# Minibinder design against a DUF86 domain-containing protein

The target was a DUF86 domain-containing protein from Desulfobacterales, possibly a single domain of it. Its binding site was a largely helical surface with both charged and nonpolar patches.

Target sequence: MQKELDELNKATDVLTYSYTKCAKIGVSADLSEEELESFEALTGRFARLSDIIIQKVFRYFDVLDLENSGTVRDRINRAEKKGIIESAEDFIHIRLLRNEIAHEYKSDTIYSIFESVLELTPPLLNSVEKIISYSERYLK

Starting 68-residue minibinder: GKEELREMELQYHRLFAKGFYLQQQLDKAISRGASPEEVAERRQALEDHQAYFAAFLVEFEKVKAENQ

The two are predicted to dock like this:
């Protein structure tokens, strides 16, 4: 548990730094090379935090809560019912975007990915406080 | 000190992102026709955050000046 929370906090810190930088830049047709590098870092950090939350933390909570396995969608729905996330719909979109980031993408879709990451990073980050609060129920 | 500055930098980024989140939540509630009570609660949360963030920024600038 503590190892996963430490990993969560570190990934959150680097994502929030990239988010602040890229949100101020915004997405335009003429991003510089340095701006593109910043957005590449943002997308990688988004994908990493998304995996930590959905594939590690939510899975671990389900195991501790003695709940059945199922699909990733089932896991996300359970997290909403637990109050860990405010919107399962947002997290299903986060998961889809994470999968899209993992695939090679054509140049004319990369700016769409950057816009989606900017849109979905705030709800992803908002879950971190709730995750930490929920995890306290397992402490002795 | 440098420790205080680093912690405030991390807090700045978290507060910045939370502002966008609260604005998104308010906009979504309005768009789907949520109850007046829900819209008022989300609007108040956003306004409270904006006031807190403004105060934080004043203090953050002071701390940056002390550690330049």
């Amino acid at each position: 548990m503590q190892k996963e929370l430490d990993e969560l906090n570190k990934a959150t810190d680097v994502l929030t730094y990239s988010y602040t930088k890229c949100a101020k830049i915004g997405v335009s047709a003429d991003l510089s090379e340095e701006e593109l590098e910043s957005f590449e870092a943002l997308t990688g950090r988004f994908a990493r935090l998304s995996d930590i939350i959905i594939q590690k933390v939510f899975r671990y909570f389900d195991v501790l809560d003695l709940e059945n396995s199922g699909t990733v969608r089932d896991r996300i729905n359970r997290a909403e019912k637990k109050g860990i996330i405010e919107s399962a719909e947002d997290f299903i979109h986060i998961r889809l975007l994470r999968n899209e980031i993992a695939h090679e993408y054509k140049s004319d879709t990369i700016y769409s990915i950057f816009e989606s990451v900017l849109e979905l990073t705030p709800p992803l980050l908002n879950s971190v406080e709730k995750i930490i609060s929920y995890s306290e129920r397992y402490l002795k | 000190g440098k420790e205080e500055l680093r912690e405030m930098e991390l807090q700045y980024h978290r507060l910045f992102a939370k502002g966008f989140y609260l604005q998104q939540q308010l906009d979504k509630a309005i768009s789907r026709g949520a109850s007046p009570e829900e819209v008022a609660e989300r609007r108040q949360a956003l306004e409270d955050h904006q006031a807190y963030f403004a105060a934080f920024l004043v203090e953050f600038e002071k701390v940056k000046a002390e550690n330049q």

The binder's first helix lay across the site, running from the target's D13, past Y19, T20 and P122, toward D90. All structures and outcomes here came from computation, and no affinity was measured. Each design was made from, and compared with, the parent sequence, meaning the best one up to that point.

## 1. Alanine 17 to leucine

A to L at position 17 was predicted to destabilize the complex greatly. The binder's A17 had rested against the target's Y19, whereas the leucine design had no reliable binding pose. There may have been too little room for a larger side chain.

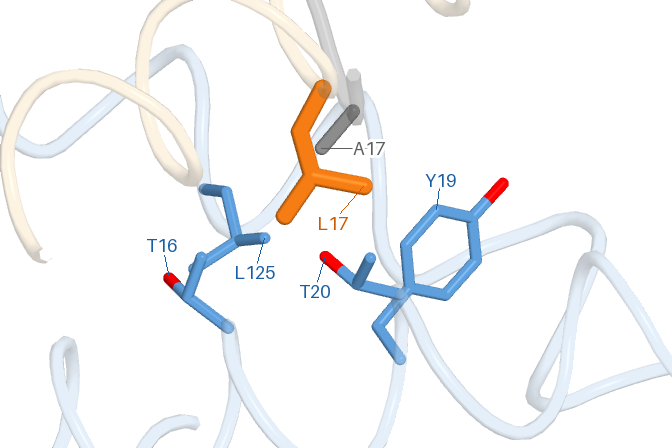
A to L at position 17 near the target's T16, Y19, T20 and L125, with the old side chain gray, the new one orange and target residues blue. Throughout, dashed lines are the polar contacts of just the one model drawn; a bond that most other predictions lack is treated as absent in the text.

## 2. Leucine 10 to arginine

Substituting L to R at position 10 was predicted to destabilize the complex severely. The binder's L10 had packed against the target's D13. Arginine might have been expected to suit an acidic neighbor, but the design could not be placed with confidence, and the contacts did not explain why.

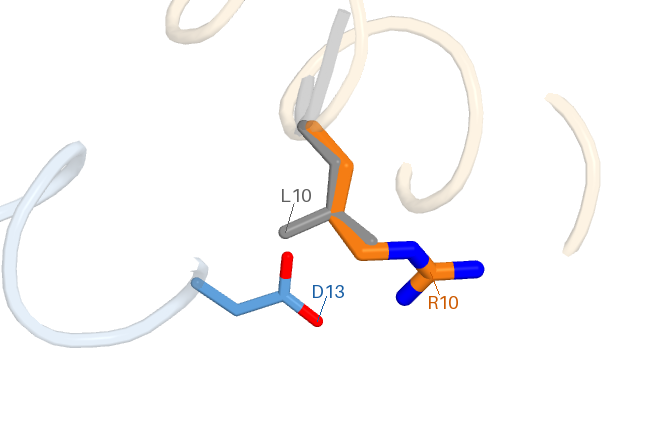
L to R at position 10, overlaid on the parent's pose beside the target's D13.

## 3. Lysine 18 to tryptophan

A large predicted destabilization followed K to W at position 18. The binder's K18 had formed a salt bridge with the target's E129, which bulky, uncharged tryptophan could not reproduce. No dependable pose emerged, so the effects of charge and size could not be separated.

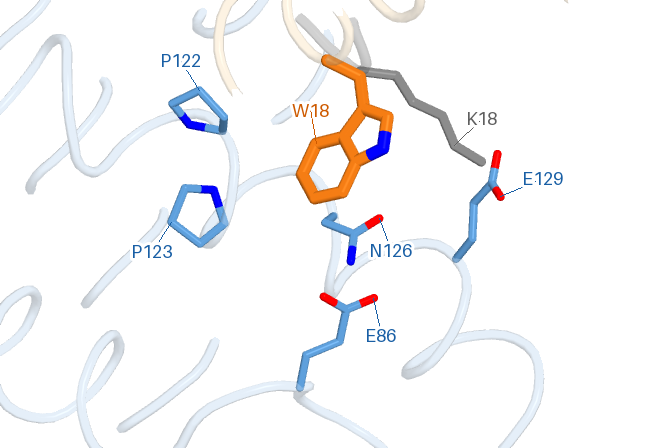
K to W at position 18 near the target's E86, P122, N126 and E129.

## 4. Phenylalanine 16 to leucine

F to L at position 16 left predicted stability about the same. The binder's F16 had spread over the target's Y19, T20, A23 and K24, while leucine reached only T20. Some nearby packing also disappeared, but the binder's F20 gained contact with the target's A23, perhaps in compensation. The substitution was not kept.

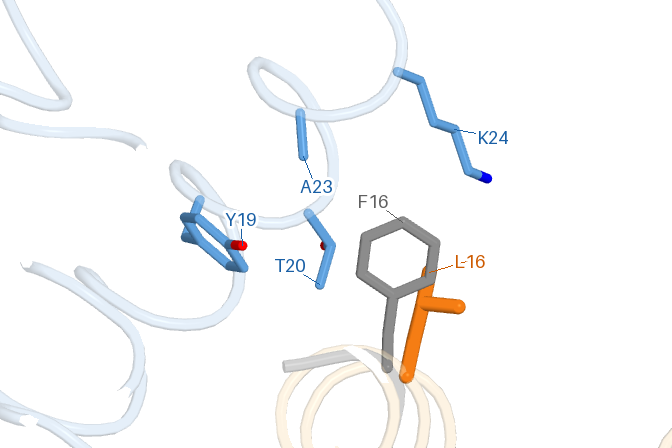
F to L at position 16 with the target's Y19, T20, A23 and K24.

## 5. Tyrosine 21 to glutamate

Y to E at position 21 was predicted to destabilize the complex sharply. The binder's Y21 had hydrogen-bonded to the target's E86 and N126 and packed against P122, P123 and N126. With glutamate, the pose became uncertain. Losing the ring and bringing a negative charge near the target's E86 were both plausible causes.

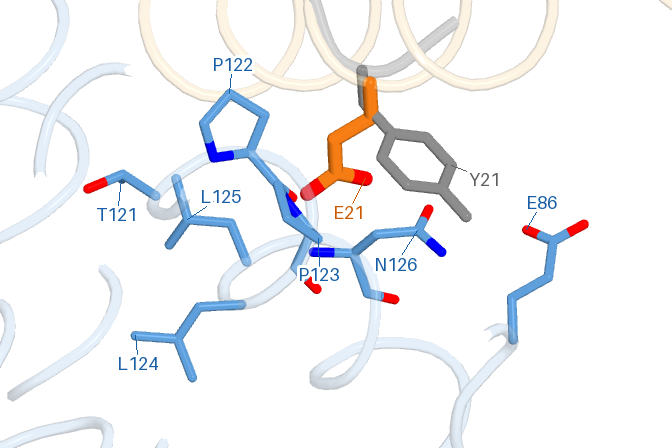
Y to E at position 21, overlaid on the parent's pose near the target's E86, P122, P123 and N126.

## 6. Tyrosine 12 to leucine

The complex was predicted to be strongly destabilized by Y to L at position 12. The binder's Y12 had packed on the target's T20 and hydrogen-bonded to K24. Leucine gave no trustworthy pose, possibly because it lacked tyrosine's reach and hydroxyl group.

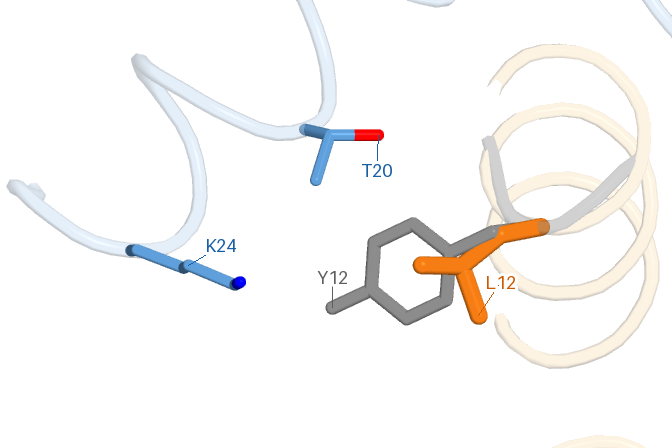
Y to L at position 12, overlaid on the parent's pose beside the target's T20 and K24.

## 7. Lysine 28 to serine

K to S at position 28 was predicted to destabilize the complex considerably. The binder's K28 had made a salt bridge to the target's D90, and the serine design lacked a convincing pose. A short, neutral side chain probably could not secure this end of the helix.

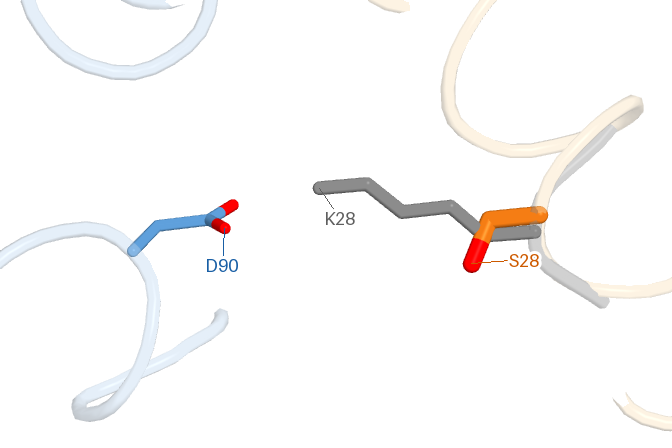
K to S at position 28, overlaid on the parent's pose beside the target's D90.

## 8. Phenylalanine 20 to alanine

F to A at position 20 was predicted to stabilize the complex greatly. Alanine packed on the target's Y19, as phenylalanine had. The binder's Y12 lost its packing on the target's T20, and the binder's K18 lost its salt bridge, so the contacts did not account for the gain. The smaller residue, which also favors helices, may have relieved crowding. This design became the parent sequence.

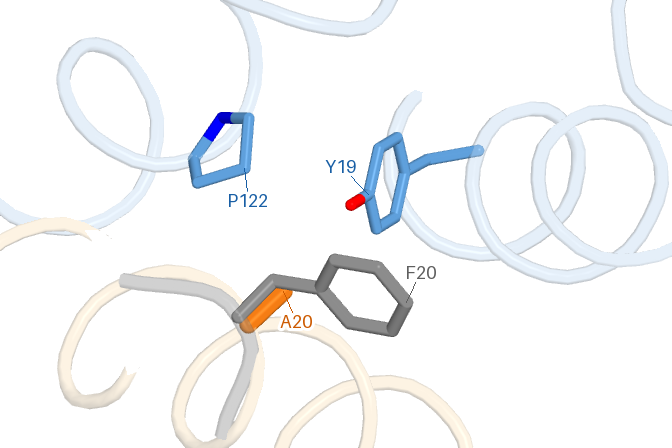
F to A at position 20 with the target's Y19 and P122.

## 9. Phenylalanine 60 to leucine

Predicted stability was essentially unchanged by F to L at position 60. This position lay on the binder's second helix, and neither residue made steady contact with the target. The parent sequence was retained.

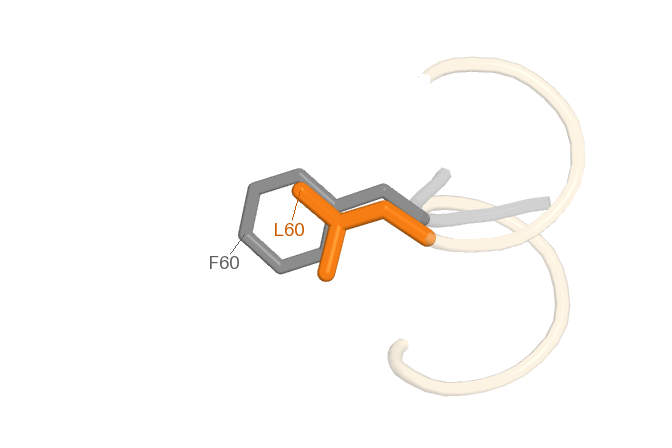
F to L at position 60, with no target residue close enough to draw.

## 10. Glutamine 24 to valine

Q to V at position 24 was predicted to destabilize the complex severely. The binder's Q24 had hydrogen-bonded to the backbone of the target's E119 and packed on P122. Valine yielded no reliable pose, perhaps because its short, nonpolar side chain could not make that bond.

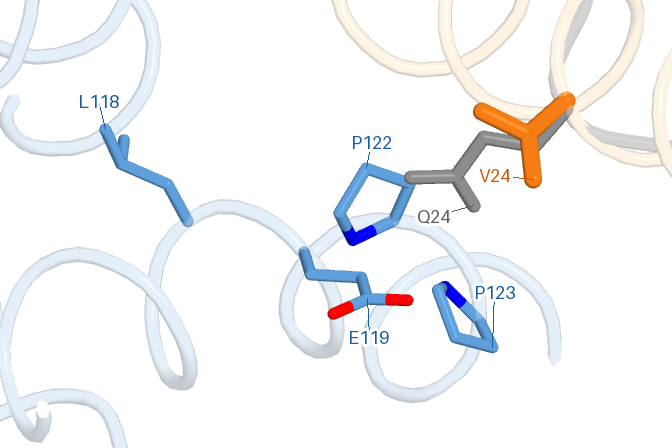
Q to V at position 24, overlaid on the parent's pose near the target's L118, E119, P122 and P123.

## 11. Leucine 10 to arginine

With the binder's A20 now present, L to R at position 10 was predicted to stabilize the complex. Arginine packed on the target's D13, as leucine had, and its positive charge may have helped even without a salt bridge. The binder's R14 gained packing on the target's T12, and the bridge from the binder's K18 to the target's E129 returned, although the binder's H13 lost a hydrogen bond to the target's T20.

This design became the parent sequence. The contrast with design 2 showed that an outcome could depend on the rest of the binder, so the other early losses might not carry over either.

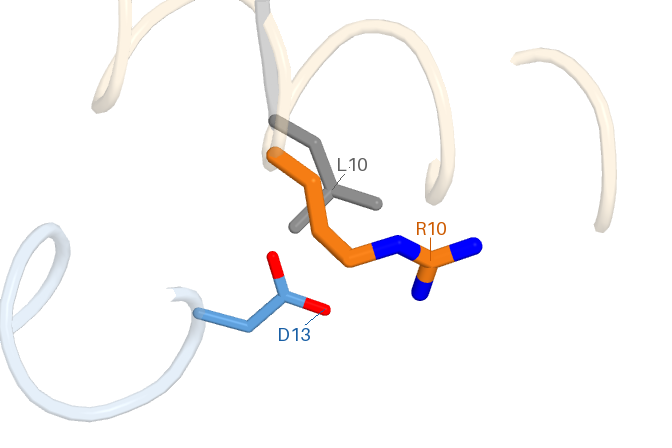
L to R at position 10 beside the target's D13.

## 12. Tyrosine 21 to leucine

Y to L at position 21 was predicted to destabilize the complex. Leucine preserved the packing on the target's P122, P123 and N126 but lost the hydrogen bonds to E86 and N126. The binder's Y12 and H13 regained contacts with the target's T20, yet the net loss suggested that tyrosine's polar bonds mattered.

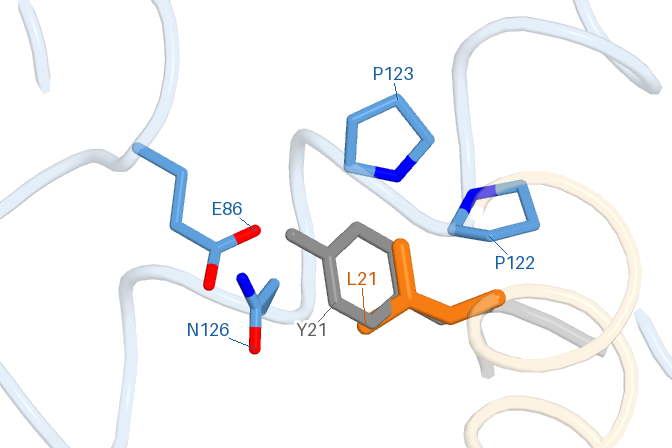
Y to L at position 21 with the target's E86, P122, P123 and N126.

## 13. Tyrosine 21 to glycine

Y to G at position 21 brought a large predicted destabilization. Tyrosine's hydrogen bonds and packing gave way to a faint contact with the target's P122, and glycine may also have loosened the helix. New contacts from the binder's R14 to the target's N9 and T16 did not make up the difference.

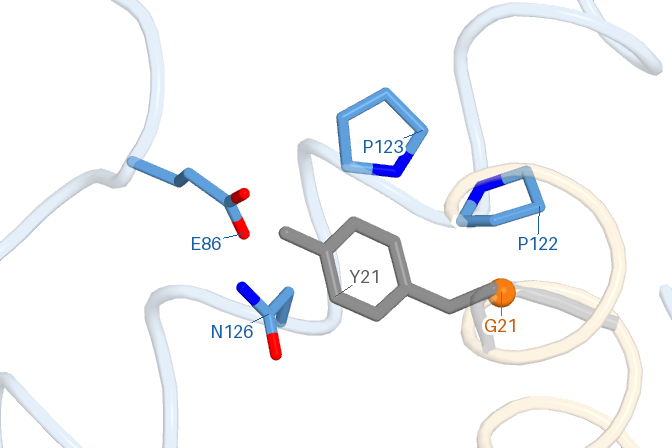
Y to G at position 21 with the target's E86, P122, P123 and N126.

## 14. Glutamine 24 to phenylalanine

The substitution Q to F at position 24 was predicted to destabilize the complex greatly. The ring packed on the target's D90 and P123, giving up glutamine's contact with P122 and its hydrogen bond to the E119 backbone. The binder's R10, R14 and K18 also lost contacts. As with valine, a nonpolar side chain seemed a poor replacement for a hydrogen-bond donor.

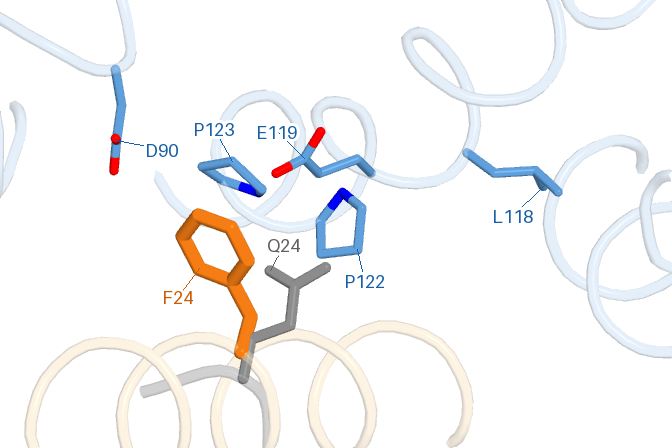
Q to F at position 24 with the target's D90, E119, P122 and P123.

## 15. Phenylalanine 16 to valine

The complex was predicted to be destabilized by F to V at position 16. Valine retained the target's T20 but missed Y19, A23 and K24, and the binder's Y12 lost its hydrogen bond to that lysine. Leucine had been tolerated with similar direct contacts, so valine's smaller size or the absence of the binder's F20 may have mattered.

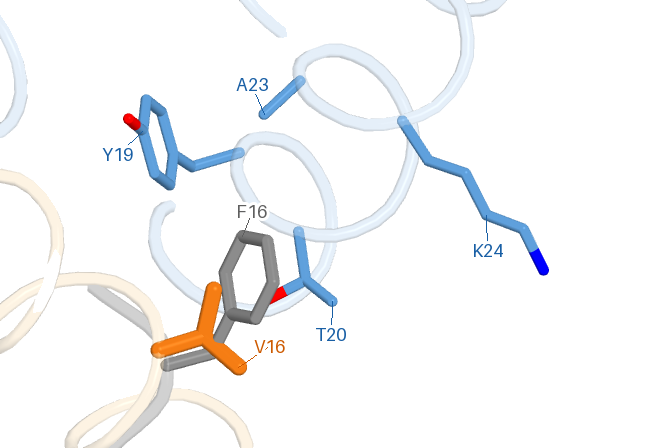
F to V at position 16 with the target's Y19, T20, A23 and K24.

## 16. Histidine 13 to aspartate

H to D at position 13 made little difference to predicted stability. Aspartate kept histidine's packing on the target's T16 and T20, lost Y17, and gained a hydrogen bond to T20 involving the backbone. The binder's Y12 gained packing while its R10 and R14 lost some, apparently an even trade. The parent sequence stayed as it was.

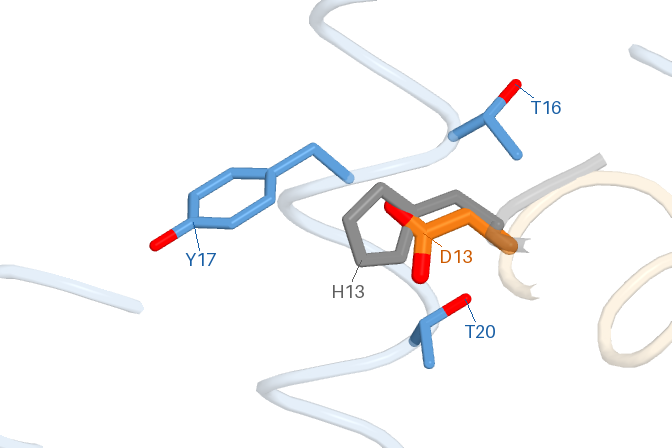
H to D at binder position 13 with the target's T16, Y17 and T20.

## 17. Arginine 42 to histidine

R to H at position 42 was predicted to be roughly neutral. The binder's R42, on its second helix, had initially formed a salt bridge with the target's E86 but only grazed it in this parent. Histidine made no steady contact. The binder's K18 salt bridge and the bond from its Y21 to the target's E86 also vanished, suggesting that neither was indispensable. The substitution was not carried forward.

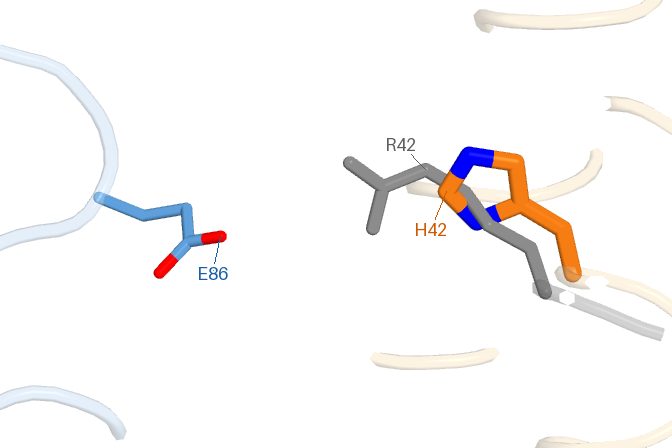
R to H at position 42 near the target's E86.

## 18. Phenylalanine 16 to serine

F to S at position 16 was predicted to destabilize the complex sharply. Serine only brushed the target's T20, giving up the packing on Y19, A23 and K24, and the binder's Y12 again lost its hydrogen bond. The progression from leucine through valine to serine suggested a need for nonpolar bulk.

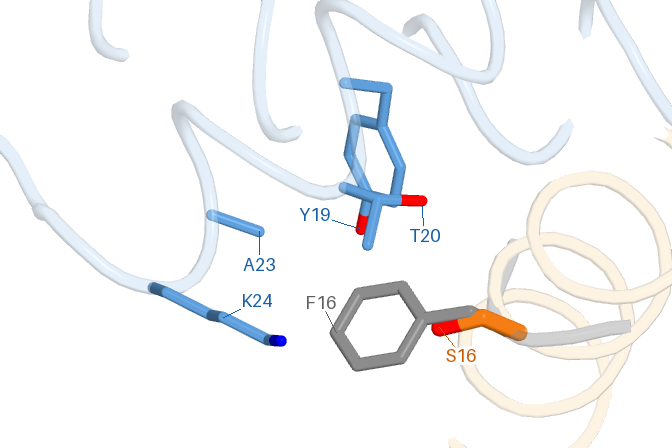
F to S at position 16 with the target's Y19, T20, A23 and K24.

## 19. Tyrosine 21 to valine

A large destabilization was predicted for Y to V at position 21. Valine packed on the target's P122 and N126 but lost P123 and tyrosine's hydrogen bonds, while the binder's R10 and R14 also lost packing. Its shorter reach and weaker helix preference may explain why it fared worse than leucine.

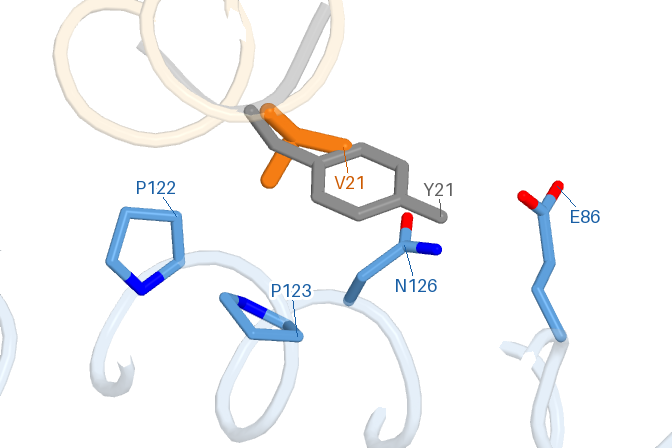
Y to V at position 21 with the target's E86, P122, P123 and N126.

## What the predictions favored

Design 11 was the best overall, combining F to A at position 20 with L to R at position 10. Its interface was modelled with confidence, and its complex was predicted to be far more stable than the starting one.

Final sequence: GKEELREMERQYHRLFAKGAYLQQQLDKAISRGASPEEVAERRQALEDHQAYFAAFLVEFEKVKAENQ

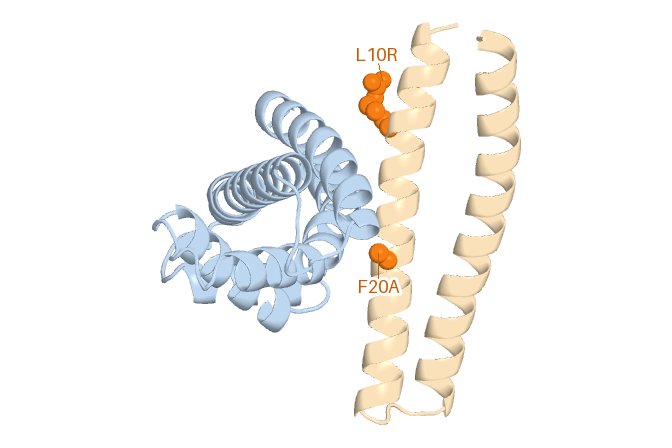
The final complex, with the target pale blue, the binder pale orange and the side chains that differ from the start as orange spheres.

The predictions favored a helix anchored by tyrosine at binder position 21, packing on the target's P122 and P123 while hydrogen-bonding to N126 and E86. Position 16 favored a large nonpolar residue over the target's T20 and its neighbors, and position 24 favored glutamine reaching the target's E119 backbone. Alanine suited binder positions 17 and 20, both facing the target's Y19.

Positive side chains at binder positions 10 and 14 faced the target's D13, although R10 helped only alongside A20, and position 14 was never varied. The binder's K18, K28 and Y12 paired with the target's E129, D90 and K24, respectively, and each resisted one substitution in the starting design. Binder positions 13, 42 and 60 tolerated the changes tried.

The main things to avoid, by these predictions, were bulk at binder positions 17 and 20, small residues at 16, nonpolar residues at 24, and smaller or acidic replacements for tyrosine at 21.